Side-chain changes in a nanobody directed at a hemerythrin-like protein

The target, a hemerythrin-like domain-containing protein from Chitinophagaceae, presents a site where oily and charged groups lie close together. A binder has to cover exposed hydrophobic side chains on a helix while accommodating nearby charges of both signs and the backbone of an N-terminal loop. All structures and binding effects here are computed, not measured, and may be mistaken.

Target sequence: MKPQTPIKRHPAIVSFSKDHHFGLLLVWKIRQGLQNAIQADRISHYVLYFFKEDLEKHFKDEEQLLFSKLPAGDPLRKQAEADHQTIYKLIAAIEKAKTDTRLLSQLADALEQHIRFEERELFNHLQNNFSSEDLEITAGRYPTRSETLEEKWKDTFWVIKK

Starting nanobody: EVQLQASGGGLVQPGGSLRLSCAASGITVSDSIMSWYRQAPGKQREVVATIFIDGTIGYQDSVEGRFTISRDMAKNTVYLQMNSLKPEDTAVYFCNAESYEDLAVDYWGQGTQVTVSS

Computed backbone of the complex, before any changes:
């Protein structure tokens, strides 16, 4: 087996990648709730909370700080923006139909696919299209949102012991 | 350079136990999403257990209560304790890591064979 060499993320992009780990954790929590037949509205309330408190800001910052740096016709920019719109629409649909488990499953799939696309395709593309100096300006403008902050959510439906 | 060395597989009788180890270098296990996957002949690789960077642990339904994933920070190693083994647990087991700072590439260990037969 060949030794695997880590891809070194530019510091300007690393914080976005750190946010993505919590996005993947959200995906897991949704799927865990669905698999364990947790009442769908409990899952939906957490999804809406997470979107409002974290994911929406993350998406807006990507749009303003990263996607906007690429030409409007760039195929990867177009894909990233389309993915965000799909997720916004799913969030709106979940808000109107909190008991619909199919919407929750669709959101988990869309979010995971989008995160993987950004990490594996878009972020490399950004690093190839901008100088280190251009990316450093972006890093200085991205707010630090530490994922070590205490989460105020009480209904931890994903915890195995209950 | 990232290396994940999985070991501890073997042949056991139904009801037996095995402990798989995944020793990591080039990454820190507490700063990564660490998973065990398995692949039975003719089937797709499937996740068995995951431990997230915040310590949240998830299991596949078929192994919950029988398998335990854990980390040893001092040894930079992830374990899968497999108890009450069944013939359907027969598979090649793989260790996987996703680094906190970079999700572009998954890191995979070599597989270790687990065979449960009478």

Numbering is sequential along each chain, without an antibody numbering scheme. Initially, the binder's CDR2 covers target L25 and W28, and CDR1 residue I33 rests on target H21. CDR3 extends from that helix to target I7, R9, R116 and E119. Each step changes the parent, the best design so far.

Step 1. D102N/D106W is expected to hurt binding. In the parent's CDR3, D102 forms a salt bridge with target R9 but lies near the like-charged E119, while D106 only grazes target Q4 and R120. The variant has no reliable pose, so the effects of removing a charge and adding a bulky ring cannot be separated. The parent stays.

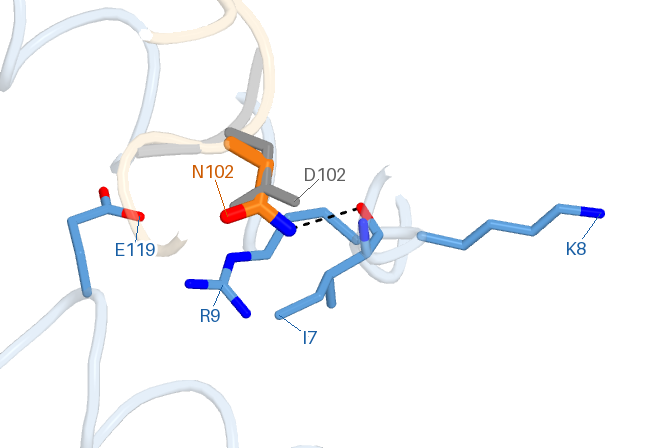
D102N near target I7, R9 and E119, with the old side chain gray, the new one orange and target residues blue. In every panel, a dashed line is a polar contact in that particular model; a bond that most other predictions lack is treated as absent in the text.

Step 2. I33Y/I57Y is predicted to diminish binding sharply and is dropped. Binder I33 packs against target H21, whereas I57 in CDR2 hardly reaches target W28. With both tyrosines present, the nanobody cannot be placed with confidence. Crowding near H21 is possible, but either change could be responsible.

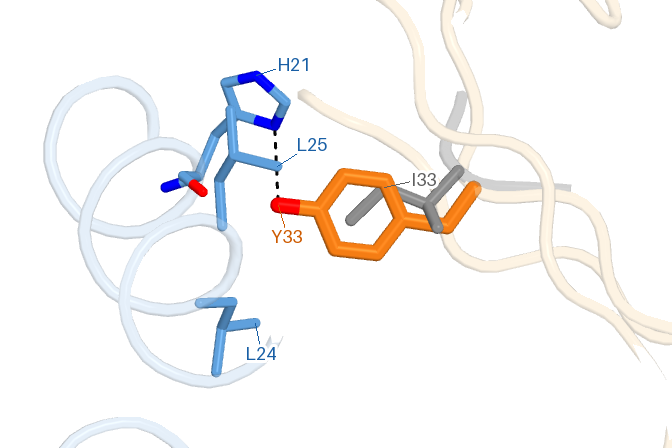
I33Y with target H21, L24 and L25.

Step 3. I57F/Y59N is predicted to boost binding greatly. Both CDR2 positions previously make only marginal contact. Now F57 packs against target I160, and N59 forms a hydrogen bond to target Q35 involving backbone. The framework gives up contacts with the same partners: E64 with I160, and the D61 hydrogen bond to Q35. A phenyl ring plausibly suits the nonpolar I160 better than glutamate does, although neither change is tested alone. This design becomes the parent.

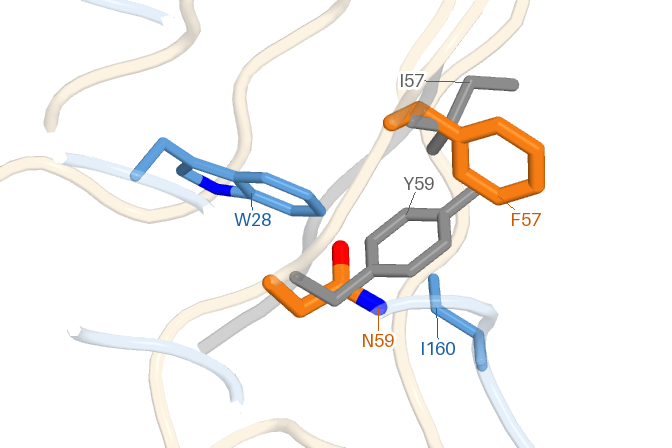
I57F/Y59N with target W28 and I160.

Step 4. I33A/L103R is expected to hurt badly. Besides shortening the side chain against target H21, it replaces a CDR3 leucine that packs on target H20, L24 and E119 and makes a backbone hydrogen bond to E119. No dependable pose emerges. Lost hydrophobic packing at either position could explain the result, and the parent is kept.

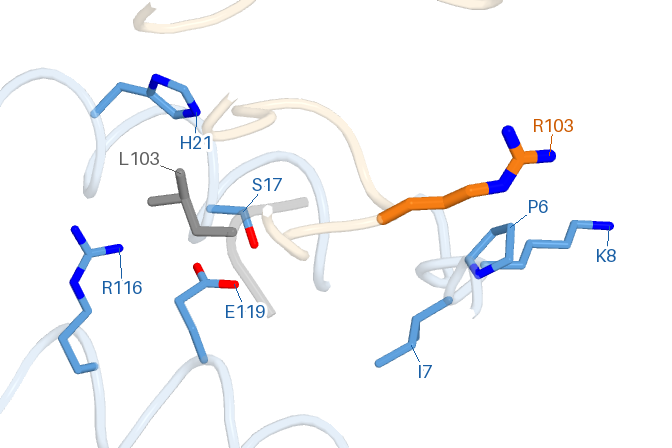
L103R, with the variant laid onto the earlier design's pose, near target S17, H21, R116 and E119.

Step 5. For I33R/A104E, binding is predicted to diminish steeply. The pair puts charges in place of the isoleucine on target H21 and a CDR3 alanine that skims target I7, R9, E119 and R120. The new contacts are uncertain because the pose is unreliable. Burying either charge may be costly, and neither is retained.

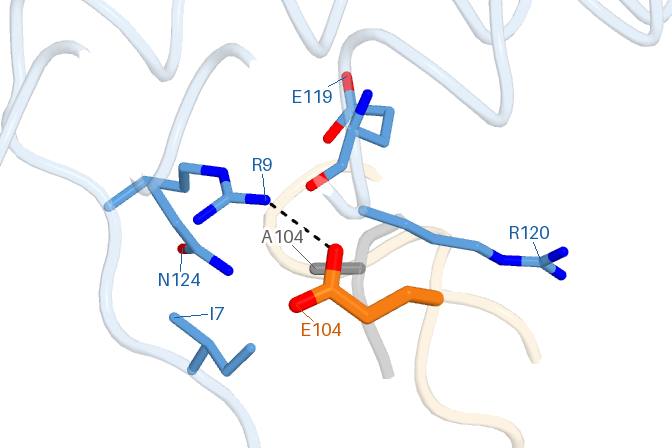
A104E among target I7, R9, E119 and R120.

Step 6. D102T/D106S is expected to leave binding about the same. T102 trades the salt bridge with target R9 for a hydrogen bond, packs on I7 and R9, and removes the charge beside E119. S106 has no persistent contact, and binder N59 loses its bond to target Q35. Gains and losses may cancel, and the parent stays.

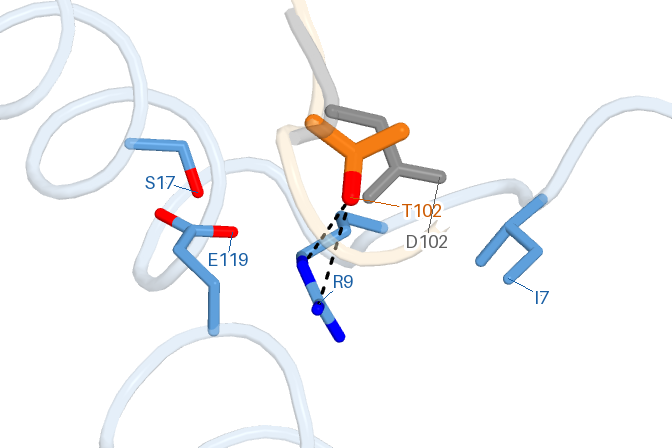
D102T beside target I7, R9 and E119.

Step 7. A large drop in binding is predicted for I53L/T56I, both in CDR2. L53 packs on target H21, which I53 only brushes in this parent. I56 keeps the threonine's contact with target W28 but touches W158 instead of L25. Leaving L25 may matter, though these contacts hardly explain the size of the loss. The pair is discarded.

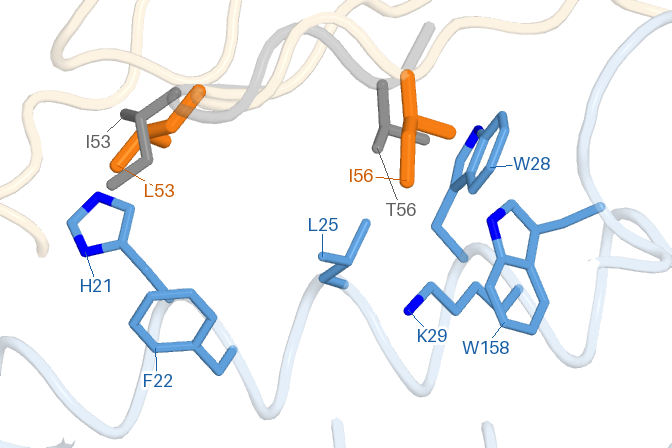
I53L/T56I with target H21, L25, W28 and W158.

Step 8. D102N alone is expected to help and is carried forward. Asparagine replaces the salt bridge to target R9 with a hydrogen bond, keeps the packing there, and adds a hydrogen bond to the backbone of target I7. It also removes the negative charge near E119. The backbone bond may be what distinguishes it from the equally neutral threonine of step 6. The result casts suspicion on D106W in step 1, although that parent differs.

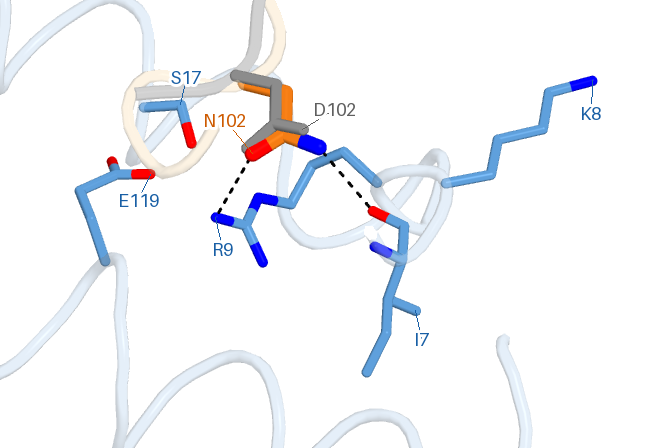
D102N with target I7, R9 and E119.

Step 9. F52T/Y100F is predicted to diminish binding greatly, and the nanobody adopts a different pose. In CDR2, F52 spans target H21, L25 and W28, while T52 reaches only L25 and W28. CDR3 position 100 moves from target K18 to L24 and L25. Removing the broad ring at 52 may loosen the original arrangement, but the changes are not separated. The parent is unchanged.

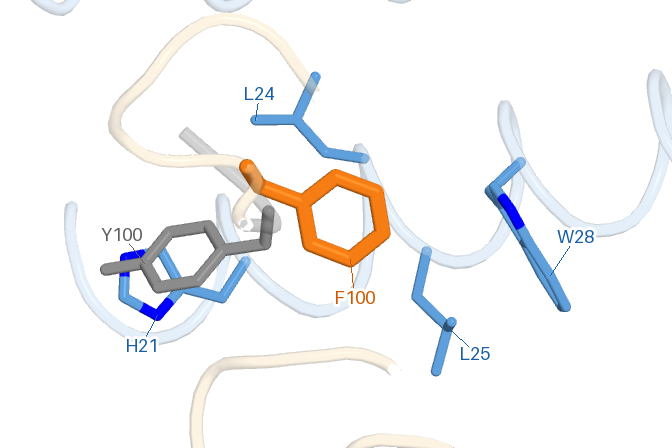
Y100F, with the old binder laid onto the new pose, near target H21, L24, L25 and W28.

Step 10. With S99Y/Y100V in CDR3, binding is predicted to get a boost. V100 packs on target K18 and H21, where the parent's tyrosine packs only on K18. Neither serine nor tyrosine at 99 contacts the target consistently. The compact valine may fit the helix better, though an indirect effect of Y99 on loop shape is also possible. Both enter the parent.

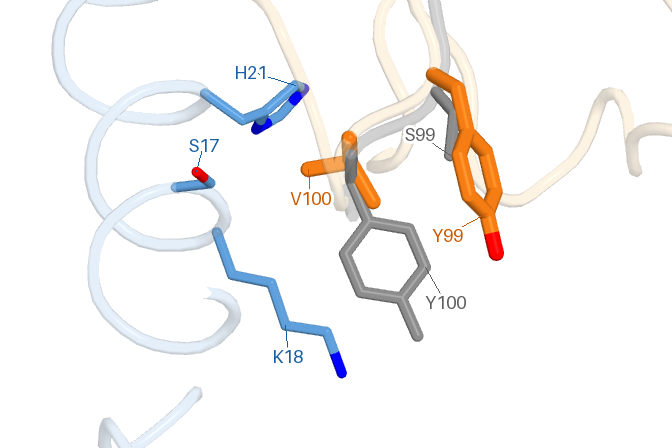
S99Y/Y100V beside target S17, K18 and H21.

Step 11. I33W/G58S is expected to hurt severely and is not adopted. Tryptophan replaces the isoleucine on target H21, and serine replaces a CDR2 glycine at the fringe of target W28 and I160. The variant finds no trustworthy pose. Larger, smaller and charged replacements of I33 now share this outcome, suggesting a need for a close fit, although each comes with a second change.

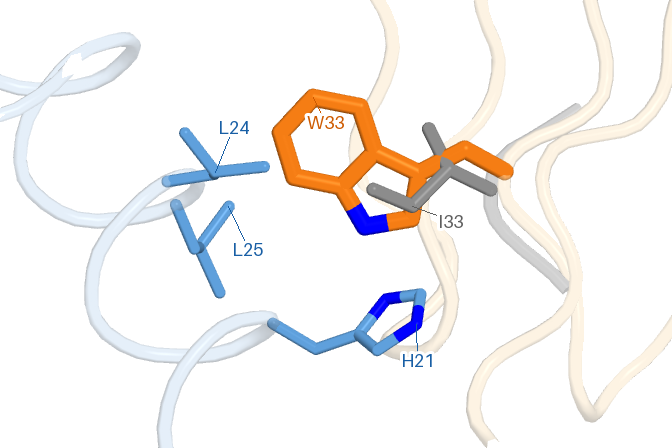
I33W with target H21, L24 and L25.

Step 12. I53V is expected to make little difference. In the current parent, I53 packs on target H21 and makes a backbone hydrogen bond to it, and V53 preserves both interactions. The extra carbon of isoleucine appears dispensable. I53 is retained.

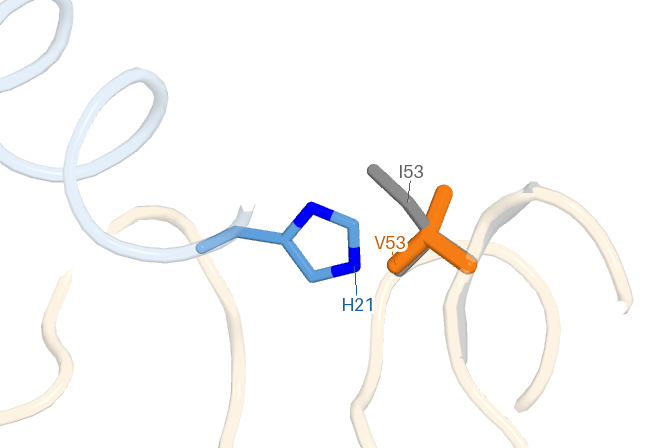
I53V next to target H21.

Step 13. I53L/V100Y is predicted to diminish binding. L53 still packs on target H21 but lacks the backbone hydrogen bond, and Y100 contacts only target K18. Binder F52 also shifts from H21 to L24. The shared retreat from H21 offers a likely explanation, consistent with a preference for beta-branched side chains at 53 and 100. The parent stands.

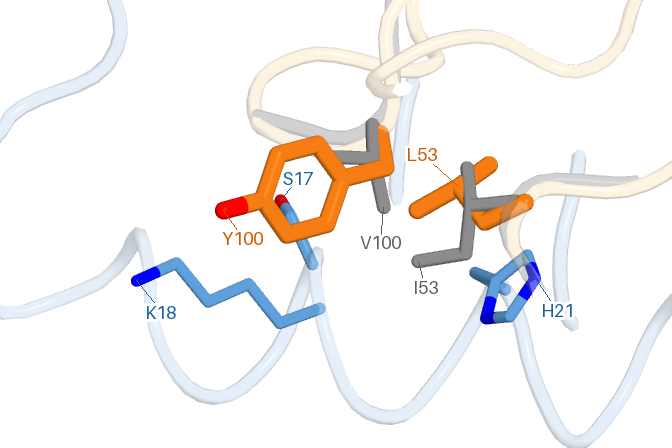
I53L/V100Y with target S17, K18 and H21.

Step 14. T56P/D106E is expected to hurt. P56 keeps the packing on target L25 and W28, E106 gains a salt bridge with target R120 that D106 lacks, and binder F52 picks up target L24. These contacts do not explain the loss, though proline might strain CDR2. Neither change is kept.

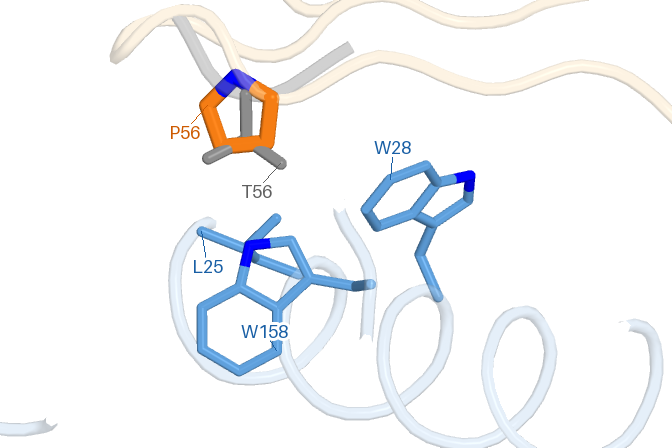
T56P with target L25, W28 and W158.

Step 15. Y107F has no appreciable predicted effect on binding. At the end of CDR3, Y107 packs on target P6 and hydrogen-bonds to the backbone of I7, whereas F107 holds no lasting contact. The hydroxyl seems to position the ring while adding little overall. Y107 stays.

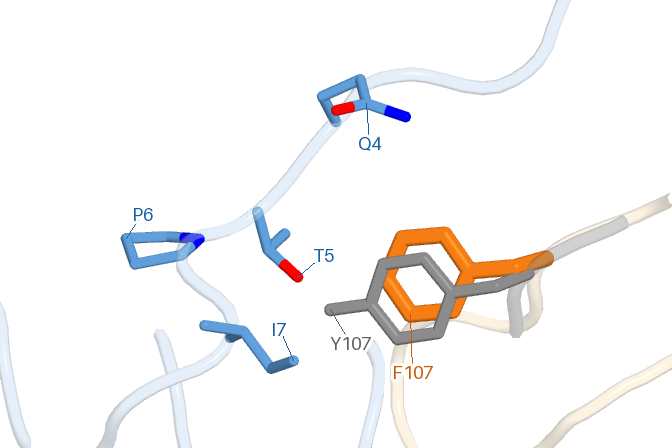
Y107F beside target Q4, P6 and I7.

Step 16. F52Y/N102E is predicted to diminish binding heavily and is dropped. Y52 retains the contacts with target H21, L25 and W28. E102 packs on target I7 and R9 but loses the hydrogen bonds that asparagine makes to them. Binder Y107 also loses its bond to I7, while D61 regains one to target Q35. Disrupted bonding to the loop is a plausible cause, but a cost from the new hydroxyl at 52 cannot be excluded.

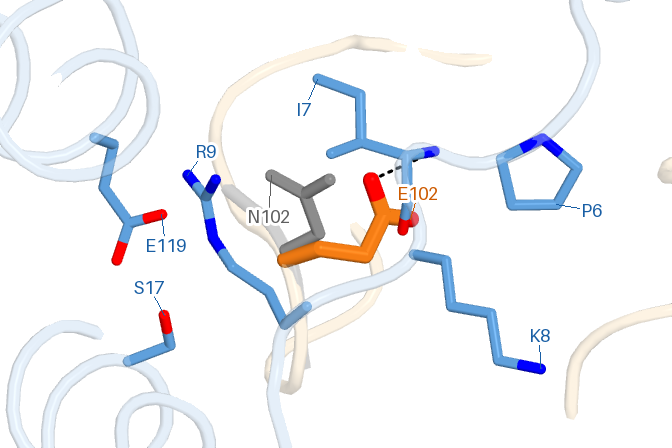
N102E with target I7, R9 and E119.

The best design is that of step 10, carrying I57F/Y59N/S99Y/Y100V/D102N. Its interface is modelled with confidence, and it is predicted to bind far better than the start.

Final nanobody: EVQLQASGGGLVQPGGSLRLSCAASGITVSDSIMSWYRQAPGKQREVVATIFIDGTFGNQDSVEGRFTISRDMAKNTVYLQMNSLKPEDTAVYFCNAEYVENLAVDYWGQGTQVTVSS

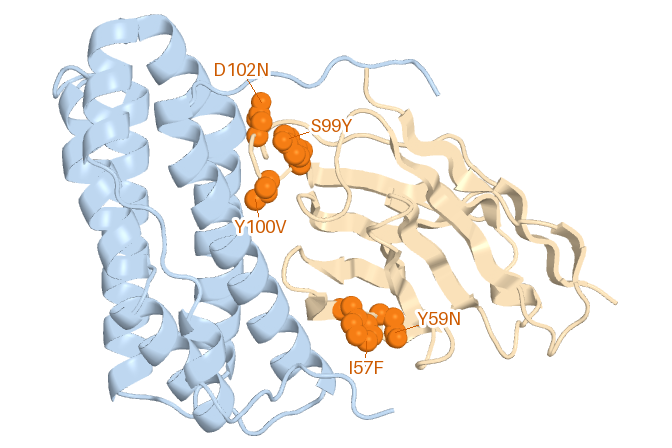
The final complex, with the target pale blue, the binder pale orange and side chains that differ from the start as orange spheres.

The predictions favor close nonpolar packing around target H21, supplied by binder I33, F52, V100 and isoleucine or valine at 53. Binder F52 and T56 cover target L25 and W28, F57 meets I160, and L103 lies against H20 and E119. At position 102, they favor a neutral amide that bonds to both target R9 and the I7 backbone. Binder E98 and E101 pair with target R116 and K18, but neither is varied. Binder N59 and Y99 have no steady contact in the final model, so their roles remain uncertain.

On evidence mostly from paired changes, the predictions argue against replacing I33, F52 or T56, against leucine at 53, and against charge at 102 to 104. An added salt bridge does not by itself ensure better predicted binding.